The target was ribonuclease P protein component 4, from Archaea.

Target sequence: MPKLARKQQKNLIQNIAVQRMQRLFELAKAEFPENPERSRRYVQLIRNISMRNRISIPRDIKSRICKHCYAFLVPGSNARYRLKNGYLVISCEQCGKEMRYPYKKLK

Starting nanobody, numbered sequentially along the chain: QVQLQESGGGLVQPGGSLRLSCAASGTSLKSRDLGWYRQAPGKERELVASISRSGLKVYAESVEGRFTISRDNVKNTLYLQMNSLKPEDTAMYYCRDLNDRSWGQGTQVTVSS

In silico complex, binder last:
Amino acid sequence: MPKLARKQQKNLIQNIAVQRMQRLFELAKAEFPENPERSRRYVQLIRNISMRNRISIPRDIKSRICKHCYAFLVPGSNARYRLKNGYLVISCEQCGKEMRYPYKKLK
Amino acid sequence: QVQLQESGGGLVQPGGSLRLSCAASGTSLKSRDLGWYRQAPGKERELVASISRSGLKVYAESVEGRFTISRDNVKNTLYLQMNSLKPEDTAMYYCRDLNDRSWGQGTQVTVSS
Repeated sequence: MPKLARKQQKNLIQNIAVQRMQRLFELAKAEFPENPERSRRYVQLIRNISMRNRISIPRDIKSRICKHCYAFLVPGSNARYRLKNGYLVISCEQCGKEMRYPYKKLK
Repeated sequence: QVQLQESGGGLVQPGGSLRLSCAASGTSLKSRDLGWYRQAPGKERELVASISRSGLKVYAESVEGRFTISRDNVKNTLYLQMNSLKPEDTAMYYCRDLNDRSWGQGTQVTVSS
């Protein structure tokens, strides 16, 4: 059996890591209403996968994590999301800090 | 290529409501980041409502609490429910995939007493 090319193996590892982060994101969403500390735990696991594999957290997930305090963010509950001047602006009510993401870069 | 058709605009008095529709053909709106833009005469287009592929809805402050974006995957249609309309909401409204560069013809909304 021929070995996979190094580029193909890297792509497979990255895809698996993204799939695992997505599953953890779904768990964080499900746990937040009753167990926000478990949601924070799932966010930590997502960050660990990202750091270990040197892979960016997908933008859909990244916008649901406070980059300052790492709370799982739920619009209307512990965070306020708004569109302003070409940005997605997120205010985290857990730590009081803002994040801004250009929405044209939400690809 | 995604082709999007806006409809539902019209003339309405202040305080009135309209529901804009955006029908897609040739592709599914499922799993797309979508939005409604508007452009008033002499102004730049602005994104006023968005819905991410995971269902996250975000609004400009000027419309928050009055406008609601939604997606019907069965009808393959994006909607914008606009309530408590104000004269400053008068504009041409466009729907779009947020990653697309092309624009449709839009649908005119005019709020006038």

All structures and outcomes described here were computed rather than measured, and remain unverified predictions.

## Step 1: S52T, L56K and N99R

In the starting binder, S52 in CDR2 grazed target D60, L56 in the same loop packed against target P75 and Y81, and N99 in CDR3 rested on target K107. The predicted effect of substituting all three was strongly negative. No reliable pose emerged, possibly because two positive charges had been added near basic parts of the target.

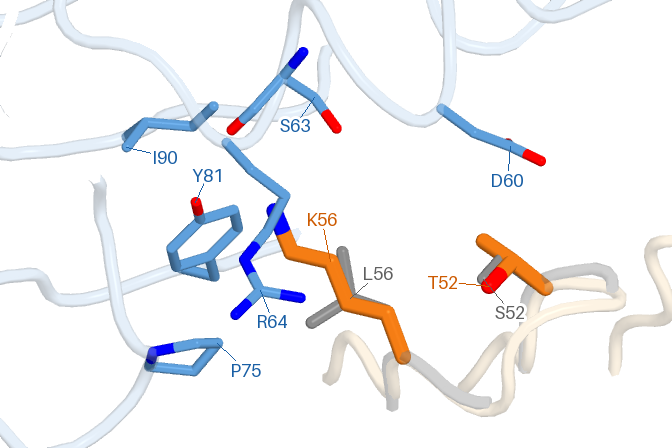
L56K and S52T superposed on the earlier pose, with old side chains gray, new ones orange and target residues, including D60, R64 and Y81, blue. The close-ups each come from a single predicted structure, whose polar contacts are dashed; the text follows the consensus of the predictions, so the two can differ.

## Step 2: S50N, L56F and N99F

Binder S50 in CDR2 lay at the edge of target L83, while L56 and N99 met target P75, Y81 and K107. This variant was expected to be a much weaker binder. It could not be placed with confidence, and although two new rings might have crowded the interface, no single substitution could be blamed.

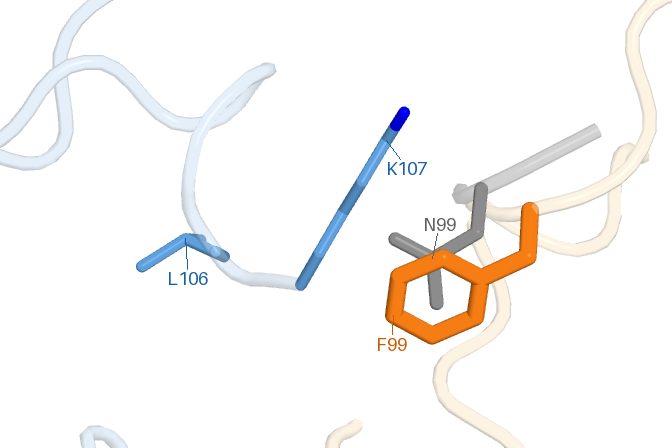
N99F superposed on the earlier pose, near target L106 and K107.

## Step 3: S54M, L56Y and Y59F

Within CDR2, S54 brushed target D60, L56 lay against target P75 and Y81, and Y59 formed a backbone-to-backbone hydrogen bond with target L83. Together, the substitutions were predicted to be highly deleterious. The pose became uncertain. Since phenylalanine retains the backbone groups of tyrosine, the larger side chains at 54 and 56 were the likelier causes.

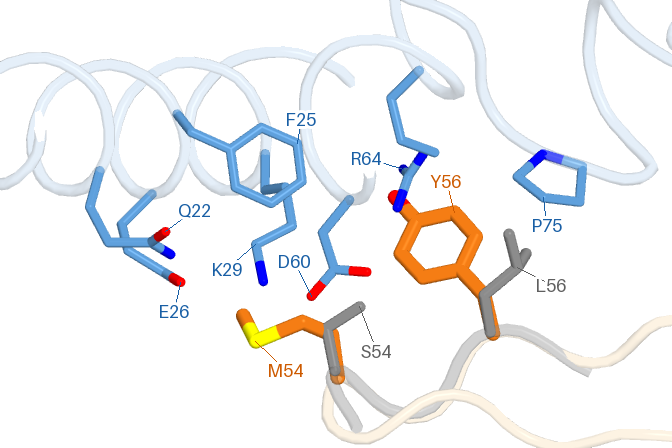
L56Y and S54M superposed on the earlier pose, near target F25, D60, R64 and P75.

## Step 4: L56K

Here the leucine packing on target P75 and Y81 was replaced by lysine alone. The predicted effect was sharply negative, with no dependable pose. Lysine probably gave up hydrophobic packing while bringing a positive charge close to target R64. This substitution could by itself have accounted for step 1.

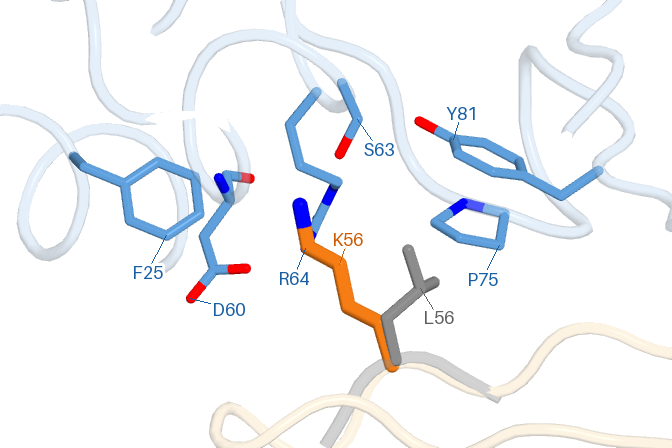
L56K superposed on the earlier pose, near target R64, P75 and Y81.

## Step 5: R53K, V58Y and N99Y

In CDR2, R53 made marginal contact with target D60, and V58 sat against target Y81, R82, L83 and L88. Binder N99 touched target K107. A far weaker binder was expected from these substitutions, and no convincing complex formed. Tyrosine may have fitted poorly in the closely surrounded site at 58, although its effect was not isolated.

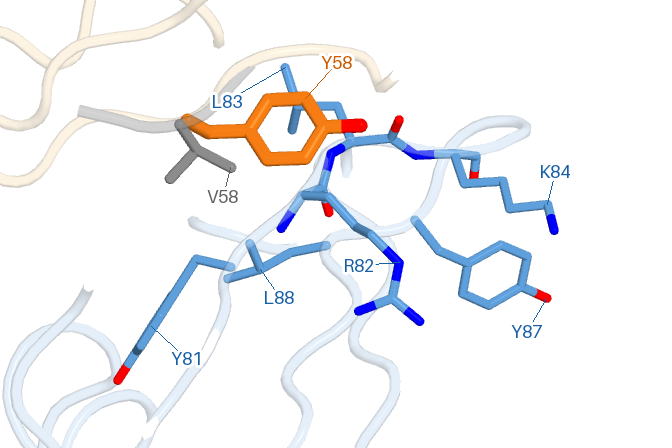
V58Y superposed on the earlier pose, near target Y81, R82, L83 and L88.

## Step 6: S50A

This substitution removed only the hydroxyl of binder S50, which had little contact with target L83. It was predicted to be severely deleterious and left the binder without a well-defined pose. The serine's sparse contacts did not explain so large a loss.

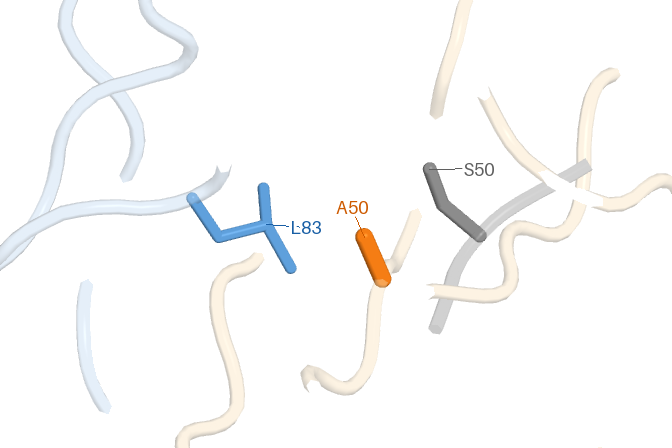
S50A beside target L83.

## Step 7: R53H, S54R and Y59E

Binder R53 and S54 both skimmed target D60, and Y59 was hydrogen-bonded through its backbone to target L83. The combination had a large negative predicted effect. With no trustworthy pose, the cause remained open, though the arginine near target D60 had been removed and another introduced in the vicinity of target K29.

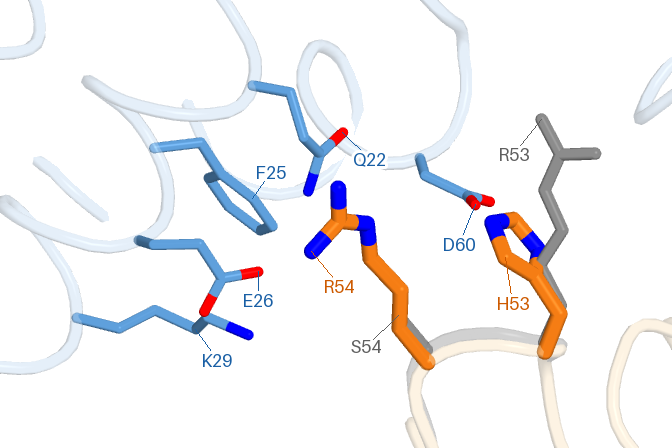
S54R and R53H superposed on the earlier pose, near target F25, E26, K29 and D60.

## Step 8: S50Y, L56I and Y59D

Binder S50 and Y59 both bordered target L83, and L56 covered target P75 and Y81. The resulting design was expected to bind far more weakly. Its placement was unresolved. Given the sensitivity seen in step 6, replacing S50 might have sufficed, and the starting design remained the current lead.

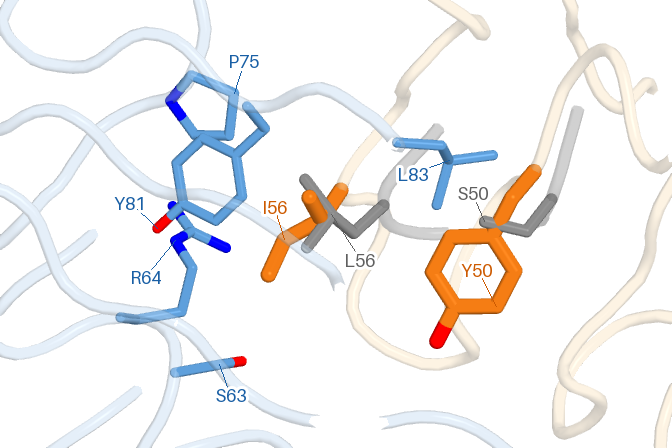
L56I and S50Y superposed on the earlier pose, near target P75, Y81 and L83.

## Step 9: V58A

Binder V58, which packed on target Y81, R82, L83 and L88, was shortened to alanine. This was predicted to be beneficial, and the variant became the current lead.

A58 retained only target Y81 and L83, and framework E61 lost its salt bridge to target R80, so the contacts alone did not explain the gain. Removing the branched side chain may have let CDR2 settle more comfortably against the target strand.

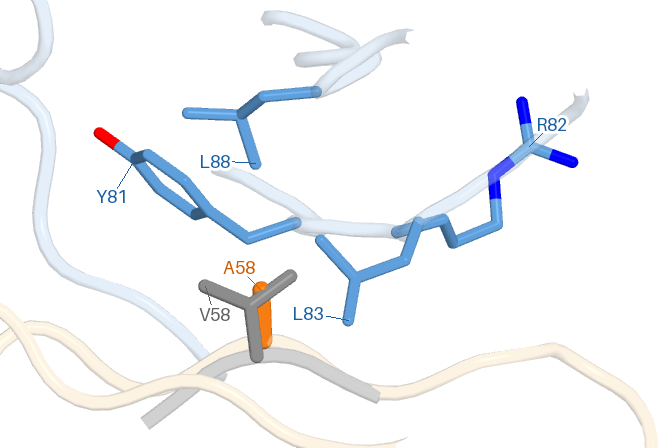
V58A against target Y81, R82, L83 and L88.

## Step 10: Y59F

In the current lead, binder Y59 bonded to target L83 through the main chain. Removing its hydroxyl was predicted to be neutral, and the substitution was not kept. F59 made the same hydrogen bond, suggesting that the hydroxyl contributed little and that Y59F had not driven the loss in step 3.

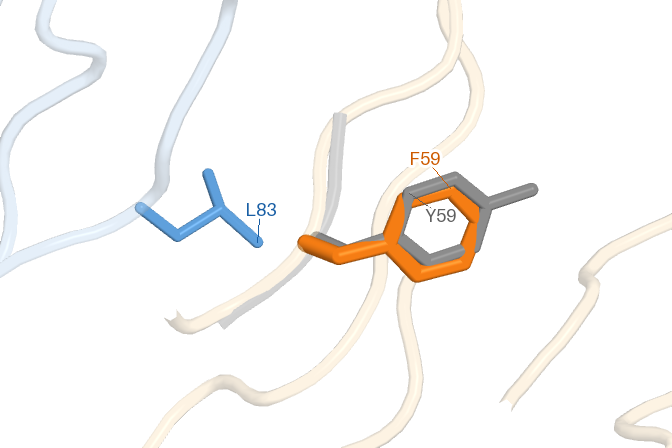
Y59F beside target L83.

## Step 11: D33L, S52D and S54Y

Neither D33 in CDR1 nor S52 had a persistent target contact in the current lead, while S54 packed on target F25. The predicted effect was positive, and all three substitutions were carried forward.

L33 packed on target Y103, as binder L98 now did too. Y54 spread across target F25, E26 and D60, whereas D52 only grazed target D60 and S63. Broader packing on two aromatic patches plausibly supplied the gain, but the individual contributions were not separated.

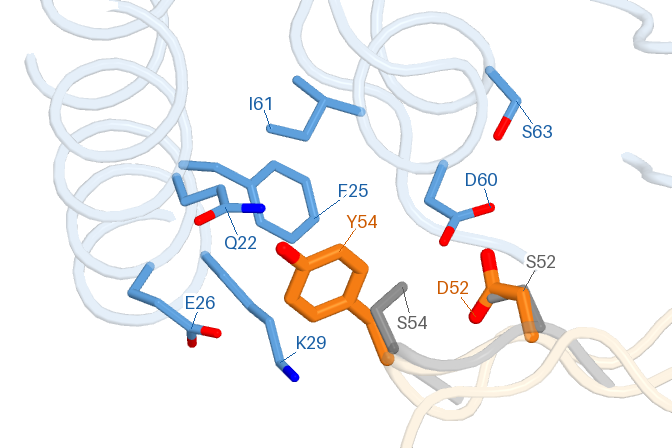
S54Y and S52D near target F25, E26, D60 and S63.

## Step 12: S50G, L56D and A58H

Binder S50 lightly touched target L83 and Y103, L56 packed on target R64, P75 and Y81, and A58 met target Y81 and L83. The set was predicted to be roughly neutral, leaving the current lead in place.

The pose shifted. D56 formed salt bridges with target K29 and R64, while H58 packed on target Y81, L83, L88 and Y103 and hydrogen-bonded to the last. G50 stayed peripheral. Binder L33 reached target K104 and L106, and the I51 backbone bonded to target Y103, but binder Y37 lost target L106 and R53 lost target D60. These exchanges apparently balanced. In this arrangement, an acid at 56, a ring at 58 and the absence of serine at 50 were jointly tolerated.

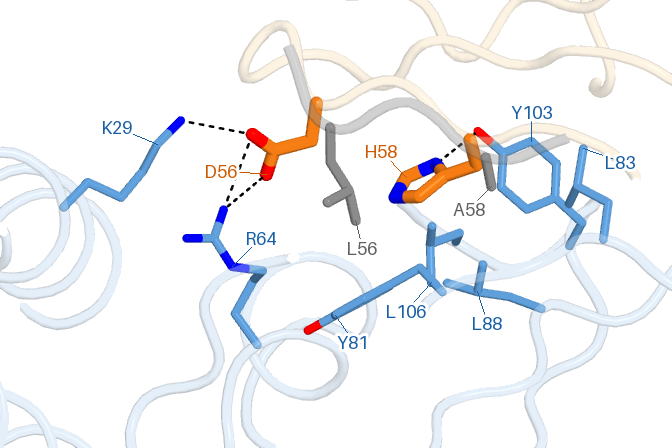
A58H and L56D near target K29, R64, Y81, L83 and Y103.

## Step 13: G55N, L98F and R101D

In CDR3, L98 packed on target Y103, while R101 had no lasting target contact, nor did G55 in CDR2. The variant was expected to be a stronger binder and took over as the current lead.

F98 kept the packing and added a backbone hydrogen bond to target K104, against which D101 now lay. N55 made no steady contact. Elsewhere, binder R45 gained target L106, and S50 packed on target L83 and Y103. Aromatic pairing and an acid facing the lysine-rich tail probably suited this region, though neither was tested alone.

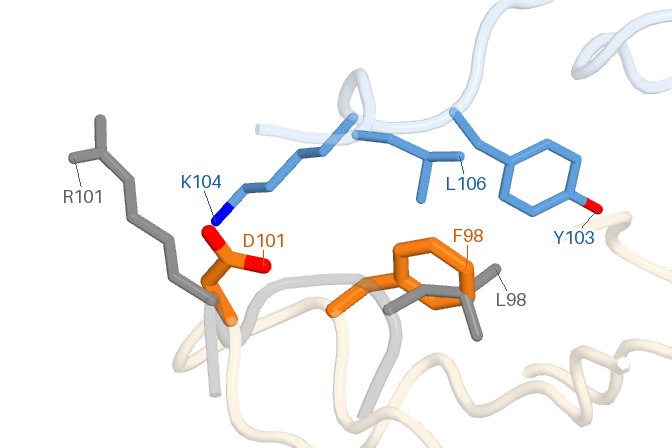
L98F and R101D near target Y103, K104 and L106.

## Step 14: L33K, R53E and F98I

Binder L33 packed on target R59 and Y103, and R53 on target D60. F98 lay against target Y103 and bonded to target K104. These substitutions were predicted to be strongly deleterious.

K33 scarcely reached target Y103, and I98 merely packed on target K104. Both E53 and D52 now presented negative charge to target D60. Packing was also lost between binder R45, D52 and A58 and target L106, D60 and R82, respectively. Repulsion and the uncovering of target Y103 were the likely causes.

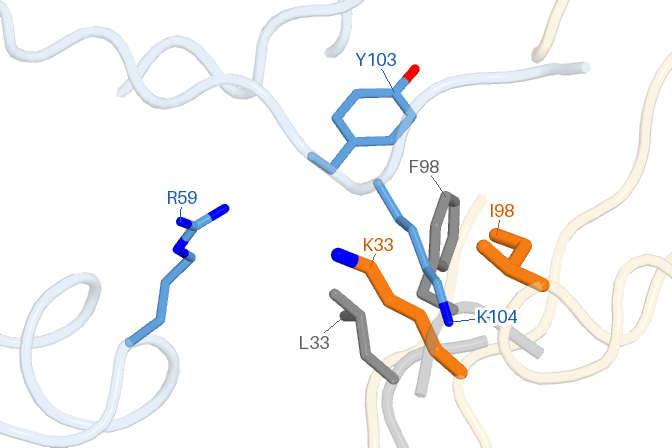
F98I and L33K near target R59, Y103 and K104.

## Step 15: S50F, R53K and L56M

Binder S50 packed on target L83 and Y103 and hydrogen-bonded to the latter. R53 met target D60, and L56 met target R64 and Y81. The predicted effect was heavily negative.

K53 and M56 preserved their predecessors' contacts, with M56 adding target L88 and binder Y54 adding target I61. However, F50 touched only target L83, binder L33 and F98 both lost target Y103, and D101 lost target K104. The bulky ring at 50 may have pushed the target's tail away.

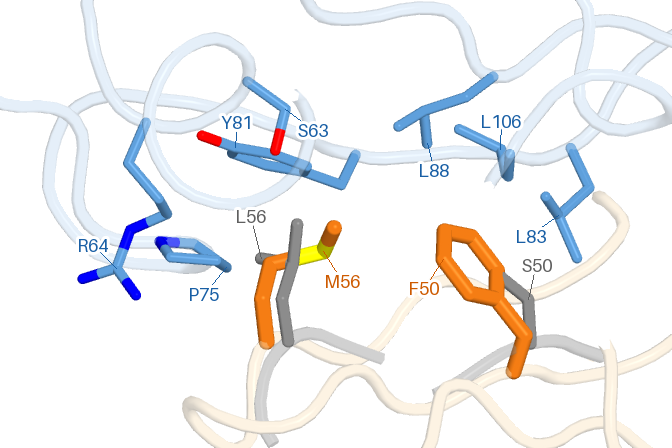
L56M and S50F near target R64, Y81, L83 and L88.

## Step 16: R53E, A58F and Y59F

Binder R53 lay on target D60, A58 fitted against target Y81, R82 and L83, and Y59 held its backbone bond to target L83. Much weaker binding was expected of this variant, for which no credible pose was found. As Y59F had earlier been predicted to be neutral, suspicion fell on repulsion at 53 or crowding at 58.

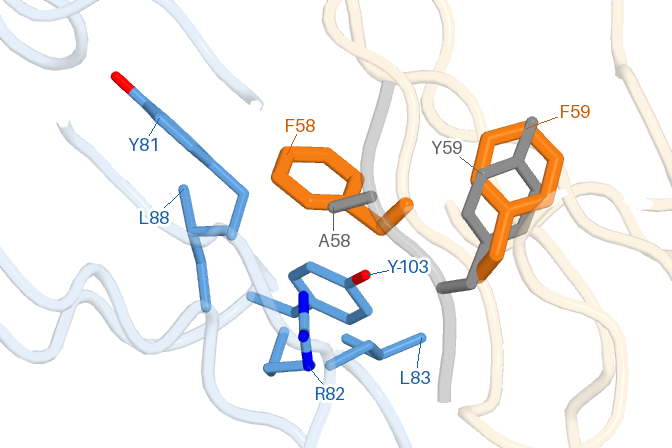
A58F and Y59F superposed on the earlier pose, near target Y81, R82 and L83.

## Step 17: D52S, Y54S and D101E

Binder D52 packed on target D60, Y54 on target F25, E26 and D60, and D101 on target K104. The substitutions were predicted to be markedly deleterious.

S52 only brushed target D60, while S54 hydrogen-bonded to it but no longer covered target F25 and E26. E101 had no stable contact. Binder R45 lost target L106, R53 lost target D60, and R96 lost its bond to the target K104 backbone. The new hydrogen bonds apparently could not offset the lost packing and loosened tail.

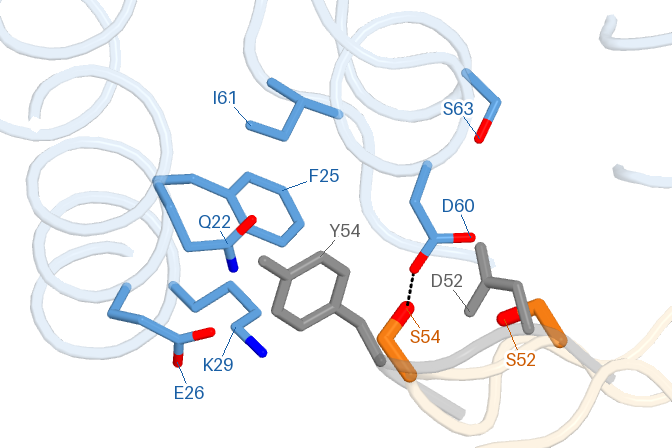
Y54S and D52S near target F25, E26 and D60.

## The final design and the target's preferences

The best design came from step 13 and carried D33L, S52D, S54Y, G55N, V58A, L98F and R101D. It had a confidently modelled interface and was expected to be a far stronger binder than the start.

Final sequence: QVQLQESGGGLVQPGGSLRLSCAASGTSLKSRLLGWYRQAPGKERELVASIDRYNLKAYAESVEGRFTISRDNVKNTLYLQMNSLKPEDTAMYYCRDFNDDSWGQGTQVTVSS

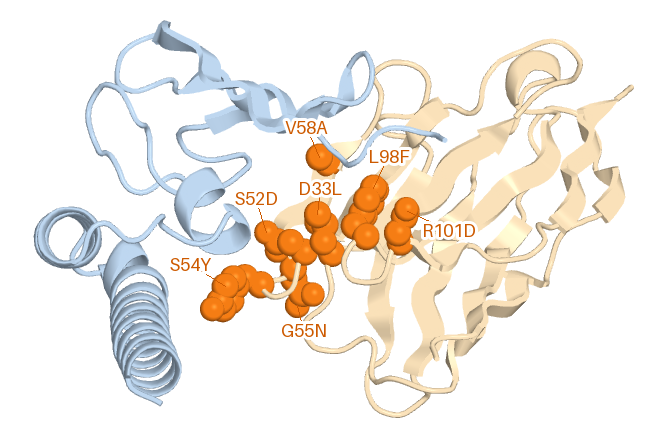
The whole final complex, with the target pale blue, the binder pale orange and the side chains that differ from the start as orange spheres.

Along the target strand at 80–83, the predictions favored alanine at binder position 58, the only gain isolated by a single substitution. Beside it were a backbone hydrogen bond from an aromatic residue at 59, leucine at 56 against target Y81, and a salt bridge from framework E64 to target R80.

At the target's tail, they favored enclosing Y103 with the binder's hydrophobic L33, L47 and F98 and its small, hydrogen-bonding S50. Binder R96 bonded to the backbone of target K104 and K105, D101 lay against target K104, and framework Y37, R45 and W103 surrounded target L106. On the helices, they favored an aromatic at binder position 54 over target F25 and E26, with R53 retained beside target D60.

The clearest substitutions to avoid were L56K and S50A, each predicted to be very deleterious alone in the starting design. On weaker evidence from combined substitutions, the predictions also disfavored lysine at 33, bulky rings at 50, glutamate at 53, and phenylalanine or tyrosine at 58.